# Fitting a nanobody to a Pantoea NinX family protein

Our target was a phage protein of the NinX family from Pantoea, possibly a single domain: MNKEGVMRNIAVKTDELTGAALDWAVADAIGLPKPKQVDGDGVWHRWYQPVLSNGEPWGSEECFHPSTDWSQCGPLINRFKVMVDHDFEDYSTPKEPCYAESNYYWAIGETELIAICRTIVKRHFGESVNVPAELVETA

Our starting binder was a 114-residue nanobody: DVQLQESGGGLVQAGGSLRLSCAASGSITGLRVTGWWRQAPGKEREFVARIFRSGDILLADSVKGRFTISIDSAENTLALQMNRLKPEDTAVYYCFAIRFRTYWGQGTQVTVSS

Computed backbone of the complex, before any changes:
């Protein structure tokens, strides 16, 4: 964190993003609000949810993790017209058998969710993206 | 690691044709995705075409109807046939392949004079 308590960002290759760092980058790409502080296990992101007429969120606030949750990732497929392909039948298949493509950008991943999320990040930020340093470390 | 080497670039008059080739180390049919990007001076890289191992093809709108992408398994090469070339096709053309990660060639210059 810098002297004002703001999380310090580091640049990460988009094709290497996983976990919370990838989820953060997707939230950034789609314009979700940034949290004011990081809790003990990560960074809260308010994902899309309806709001009441007074501007208050409807329902409970949930952590945004589209790289591991199909219910959060699925709407992104239609929004960004993502094509997904899969290569599980090749015995020499790499560790990252899933492929995703959107607007001529592509990425691969261990799961379809990871490939989709990386593709969305890449089409918005390119081959490198700034994420909070805390999210790259496992603690 | 996959090593890629482009060839076939050069100077051509507008309306002309060129055929680019990309040789790969190892079997090109073992690569999930192969294709071409290009970069004109002072501009961002631009997608041109890709072909899946299955044969499924995607071409950028700017080259659709003029360029054809194919795999020659006998020669173990990826090819880009470029017809009806325009000055705006002038760029360095890079071959790419996807297997465990994205691999790039060194590029070949294509210059289209009016």
């Amino acid at each position: 964190m810098n002297k004002e308590g703001v999380m310090r960002n580091i640049a990460v290759k988009t094709d290497e993003l996983t976990g919370a760092a990838l989820d953060w980058a997707v939230a950034d790409a789609i314009g979700l609000p940034k949290p004011k502080q990081v809790d003990g296990d990560g960074v809260w992101h308010r994902w899309y949810q309806p709001v009441l007429s007074n501007g208050e969120p409807w329902g409970s606030e949930e952590c945004f993790h589209p790289s591991t949750d199909w219910s959060q990732c699925g709407p992104l497929i239609n929004r960004f017209k993502v094509m997904v392909d899969h290569d599980f039948e090749d015995y020499s298949t790499p560790k990252e058998p899933c492929y995703a493509e959107s607007n001529y950008y592509w990425a691969i991943g261990e799961t379809e969710l990871i490939a989709i999320c990386r593709t969305i990040v890449k089409r918005h930020f390119g081959e490198s993206v700034n994420v909070p340093a805390e999210l790259v470390e496992t603690a | 690691d996959v090593q890629l080497q482009e060839s076939g670039g050069g100077l051509v008059q507008a309306g002309g044709s060129l055929r680019l080739s990309c040789a790969a180390s190892g079997s090109i049919t073992g690569l999930r995705v192969t294709g071409w990007w290009r970069q004109a001076p002072g501009k961002e890289r631009e997608f041109v075409a890709r072909i899946f191992r299955s044969g499924d093809i995607l071409l950028a709108d700017s080259v659709k109807g003029r360029f054809t992408i194919s795999i020659d398994s006998a020669e173990n090469t990826l090819a880009l046939q470029m017809n009806r070339l325009k000055p705006e096709d002038t760029a360095v053309y890079y071959c790419f392949a996807i297997r465990f990660r994205t691999y790039w060639g060194q590029g070949t210059q294509v210059t289209v004079s009016s």

The site centred on target strands carrying aromatic Y99 and W106, aliphatic I108, and acidic D85 and E101, with loops and helices around them. All structures and binding effects here were computed, and none was measured.

Numbering is sequential along each chain, with no antibody scheme. Substitutions were always in the binder, and each mutant was built on and compared with the best design so far, the reference.

## Mutant 1: L58→E, I98→W, R99→S

This mutant was predicted to lower affinity. It changed one CDR2 and two CDR3 residues, but neither it nor the starting design could be placed reliably on the target, so contacts offered no explanation.

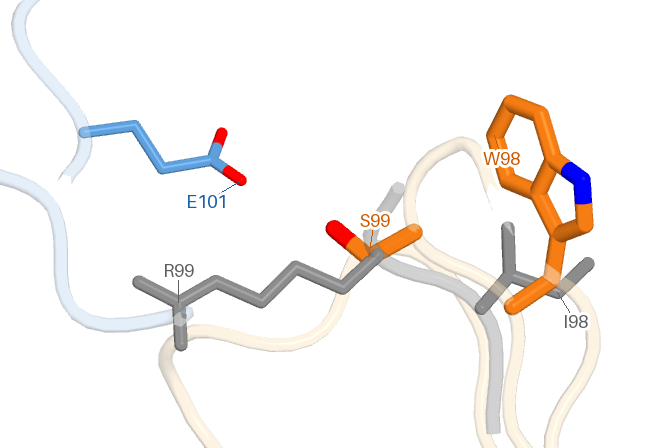
I98→W and R99→S near target E101, with the old binder overlaid on the new pose, old side chains gray, new ones orange and target residues blue. In every panel, a dashed line is a polar contact in that particular model; the text counts only contacts that most of the models share.

## Mutant 2: T29→S, I98→L, R101→Y

The computed consequence was stronger binding, and this became the reference. A credible pose emerged, with binder L98 against target Y99, W106 and I108, while binder S29 and Y101 made no lasting contact. Leucine plausibly suited that hydrophobic patch, though its contribution was not isolated.

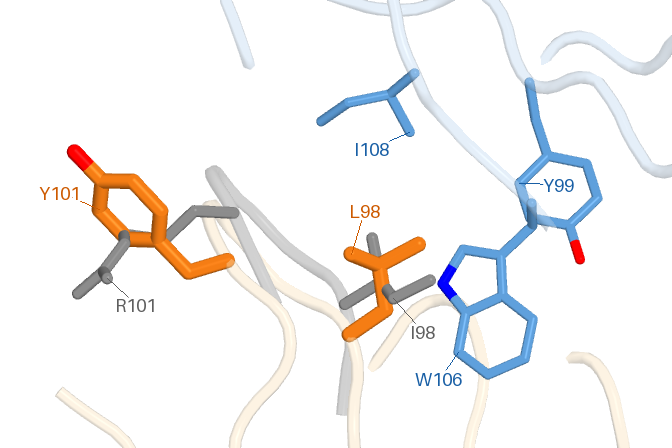
I98→L and R101→Y with target Y99, W106 and I108.

## Mutant 3: F52→L, F96→V

The modelled interface became far more stable, and both substitutions were kept. In CDR2, L52 retained target Y99 but gave up M83; in CDR3, V96 retained target W106. Binder V33 and R50 now reached that tryptophan too, while binder W37 left it. Perhaps removing two bulky rings let the surfaces fit more closely.

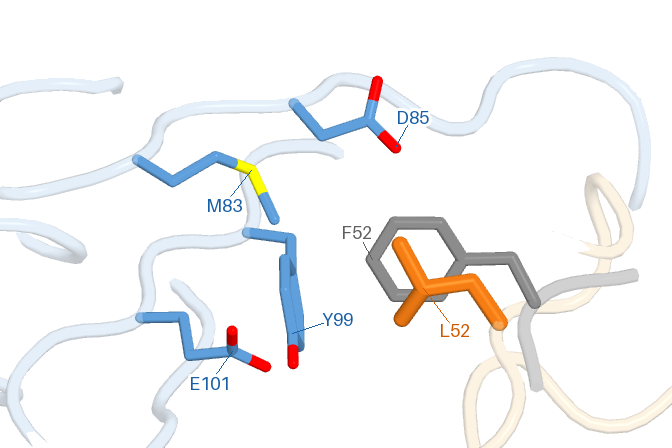
F52→L with target M83, D85, Y99 and E101.

## Mutant 4: V33→L, R50→P, F100→I

Versus the reference, this was predicted to be a far weaker binder, with no reliable pose. Binder R50 had formed a salt bridge with target E101, and binder V33 had rested on target Y99 and W106. Proline removed the charge and may have distorted the backbone.

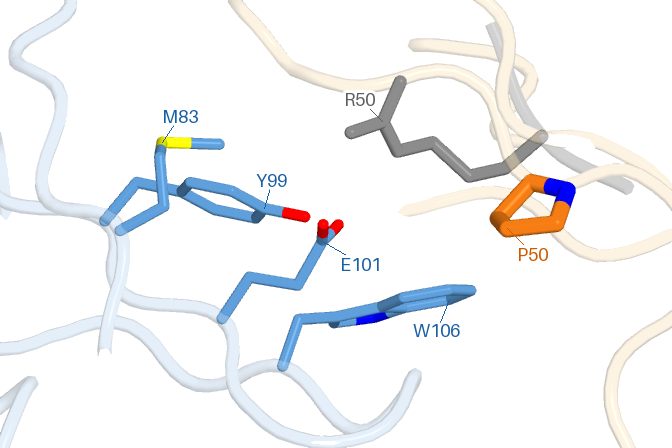
R50→P overlaid on the earlier pose, with target M83, Y99, E101 and W106.

## Mutant 5: L59→M, R99→H, T102→I

These substitutions greatly weakened predicted binding and left the pose uncertain. Binder L59 and R99 had only grazed the target, whereas binder T102 had hydrogen-bonded to target W106. Isoleucine has no hydroxyl, making that substitution a reasonable suspect.

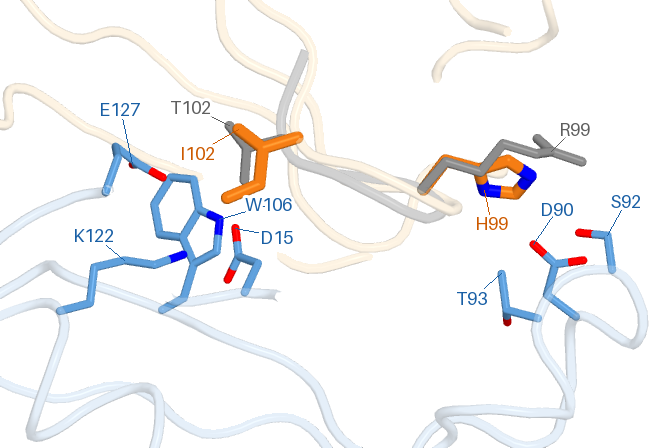
T102→I and R99→H overlaid on the earlier pose, with target residues including D15, W106 and K122.

## Mutant 6: L52→R, L98→V, F100→Y

This mutant was predicted to lower affinity sharply. Binder R52 gained a salt bridge to target D85, and binder Y100 met target P94. However, the shorter V98 lost target Y99, and binder T102 switched its hydrogen bond from target W106 to D15. The gains apparently could not compensate.

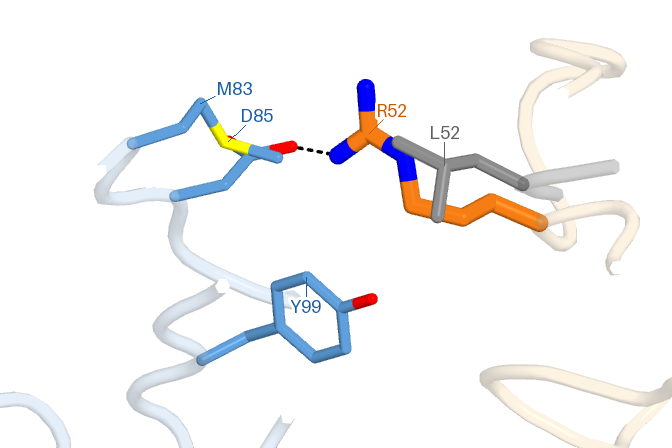
L52→R with target M83, D85 and Y99.

## Mutant 7: R50→Y, L98→V

The expected consequence was much weaker binding. Binder position 50 traded its salt bridge with target E101 for a hydrogen bond to the backbone of target Y104. Binder V98 again missed target Y99, and the pose shifted. Either loss could have mattered.

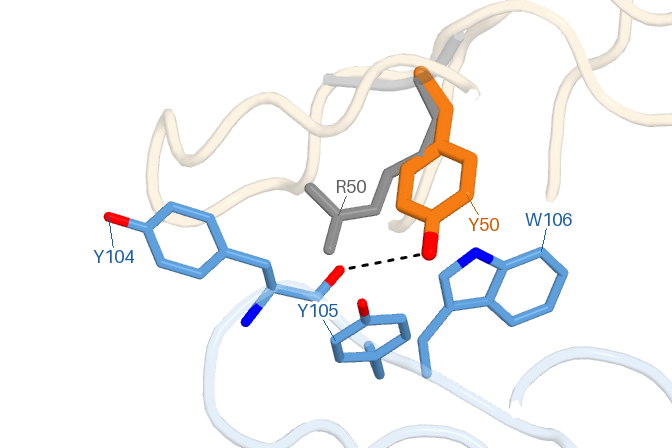
R50→Y with target Y104, Y105 and W106, the old binder overlaid on the new pose.

## Mutant 8: R50→K, L98→Y, T102→I

The interface was computed to be far less stable, and no dependable pose remained. Lysine kept the charge that had paired with target E101, but lacked arginine's flat head. Tyrosine may have crowded the hydrophobic patch, and the threonine hydroxyl was gone again.

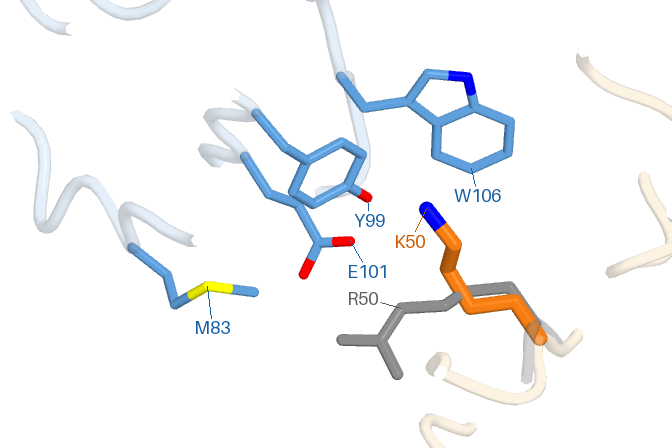
R50→K overlaid on the earlier pose, with target M83, Y99, E101 and W106.

## Mutant 9: R32→K, L98→V

Against the reference, this was modelled as much the weaker binder, without a settled pose. In CDR1, R32 had paired with target D87 and hydrogen-bonded to the target backbone at E96 and P97. Lysine might not sustain that network, though the valine could also have been responsible.

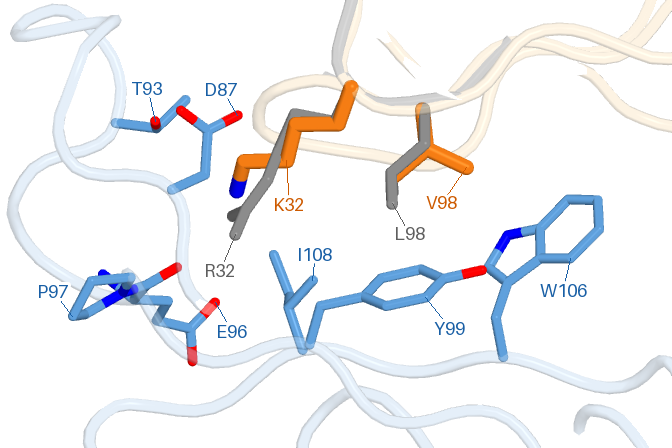
R32→K and L98→V overlaid on the earlier pose, with target residues including D87, E96, P97 and Y99.

## Mutant 10: G30→R, L98→H

This pair weakened predicted binding. Binder R30, like the glycine, found no steady partner. Binder H98 hydrogen-bonded to target W106 and touched I108 but lost Y99, while binder T102 lost its own bond to the tryptophan. A polar ring probably suited this patch less well than leucine.

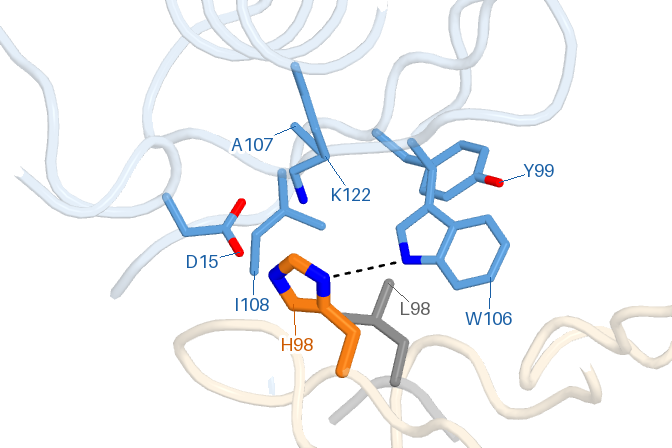
L98→H with target residues including Y99, W106 and I108.

## Mutant 11: V33→A, R53→K, F100→R

This mutant was predicted to enhance affinity and became the reference. Binder A33 kept target W106 but released Y99, while binder R32 settled against that tyrosine and moved its salt bridge from target D87 to D85. Binder K53 preserved the pairing with target D87, and binder R100 only brushed the surface. Alanine may have made room for its neighbour, but no substitution could be credited alone.

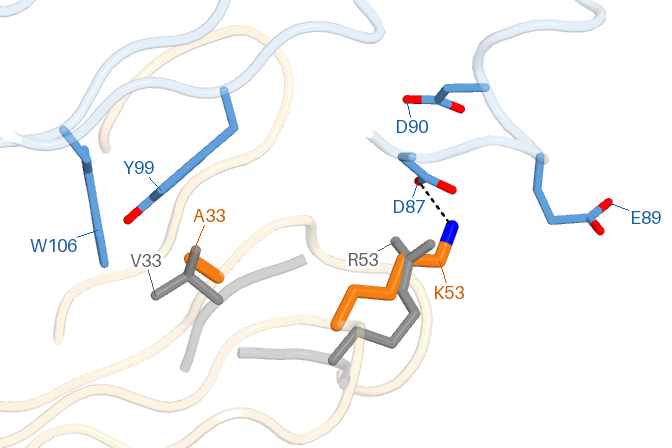
R53→K and V33→A with target residues including D87, Y99 and W106.

## Mutant 12: S54→G, R99→K

The computed consequence was roughly preserved binding, so the reference stayed. Before and after, binder position 54 had no steady contact and position 99 merely skimmed target I108, which probably explained the tolerance.

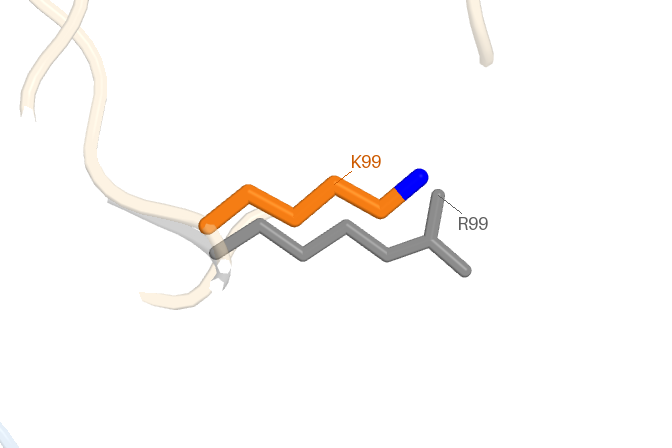
R99→K, with no target residue near enough to draw.

## Mutant 13: L52→V, L98→F, T102→I

The modelled interface was much less stable, and the pose became unreliable. Both binder leucines had rested on target Y99, and binder T102 by now had hydrogen bonds to target D15, W106 and K122. Altered packing and the missing hydroxyl were both plausible causes.

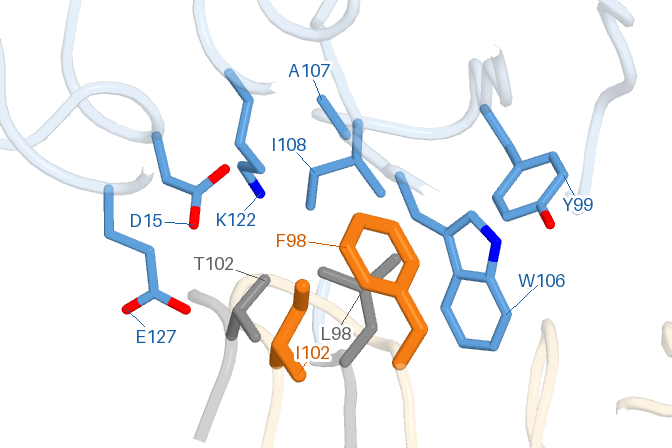
L98→F and T102→I with target residues including D15, Y99, W106 and K122.

## Mutant 14: L52→F, V96→F, L98→V

Compared with the reference, this was expected to bind far more weakly. With the phenylalanines restored, binder F52 regained target M83, but binder A33 and R50 lost target W106, consistent with the rings obstructing a close fit. Binder V98 also lost target Y99 and I108.

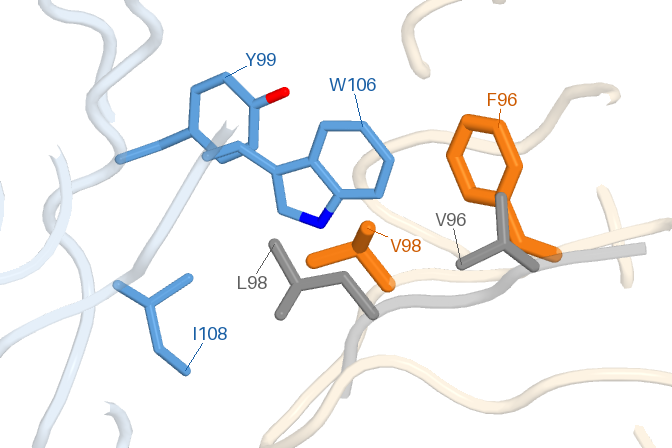
L98→V and V96→F with target Y99, W106 and I108.

## Mutant 15: L52→Y, R100→M

These substitutions greatly weakened computed binding, leaving no trustworthy pose. Binder R100 had made only glancing contact, so suspicion fell more on the bulky tyrosine, placed where leucine had fitted against target Y99.

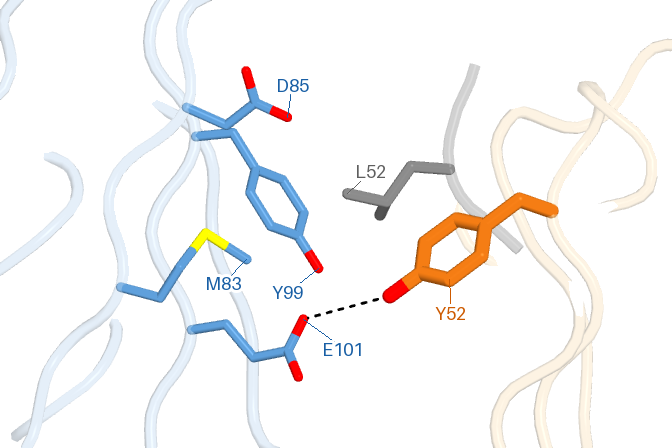
L52→Y with target M83, D85, Y99 and E101.

## Mutant 16: K53→R, L98→V, Y101→G

This mutant was predicted to lower affinity greatly. Binder R53 kept the salt bridge to target D87, but binder V98 lost target Y99 and I108. Glycine also erased contacts that binder Y101 had by now acquired: packing against target D15 and E16, and a hydrogen bond to the latter. Both losses may have contributed.

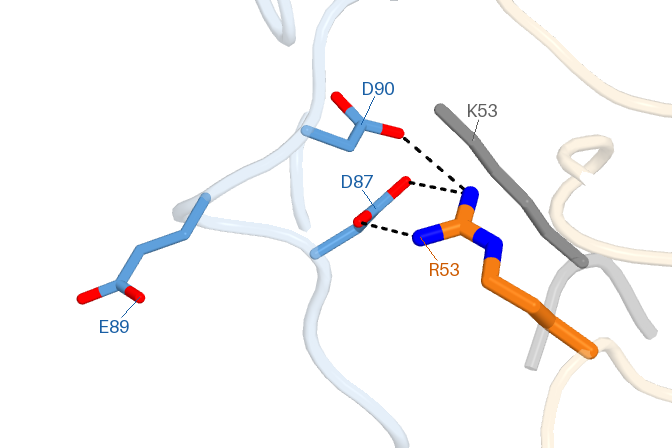
K53→R with target D87, E89 and D90.

## What this target wanted

The best design was mutant 11, carrying T29→S, V33→A, F52→L, R53→K, F96→V, I98→L, F100→R and R101→Y: DVQLQESGGGLVQAGGSLRLSCAASGSISGLRATGWWRQAPGKEREFVARILKSGDILLADSVKGRFTISIDSAENTLALQMNRLKPEDTAVYYCVALRRYTYWGQGTQVTVSS

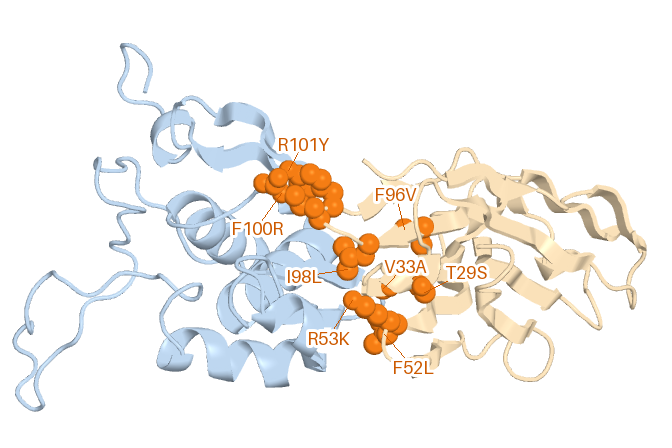
The final complex, target pale blue and binder pale orange, with side chains that differ from the start as orange spheres.

It was predicted to bind far better than the start, with moderate confidence in its interface. Substitutions always came in groups, so the lessons for single positions remained inferences.

The predictions favored compact aliphatic side chains against the target's aromatics: binder A33 and V96 on target W106, binder L52 on target Y99, and binder L98 across both and target I108. Alongside them, binder W37, F47 and L58 covered target Y104.

Around that core, they favored positive charges, with binder R32, R50 and K53 meeting target D85, E101 and D87, respectively. They also favored hydrogen-bonding side chains: binder Y101 for target E16, binder T102 for target D15, W106 and K122, and binder W104 for target E127.

They disfavored combinations that put aromatic rings at binder positions 52 or 96, replaced binder L98, R32 or R50, or removed the hydroxyl of binder T102.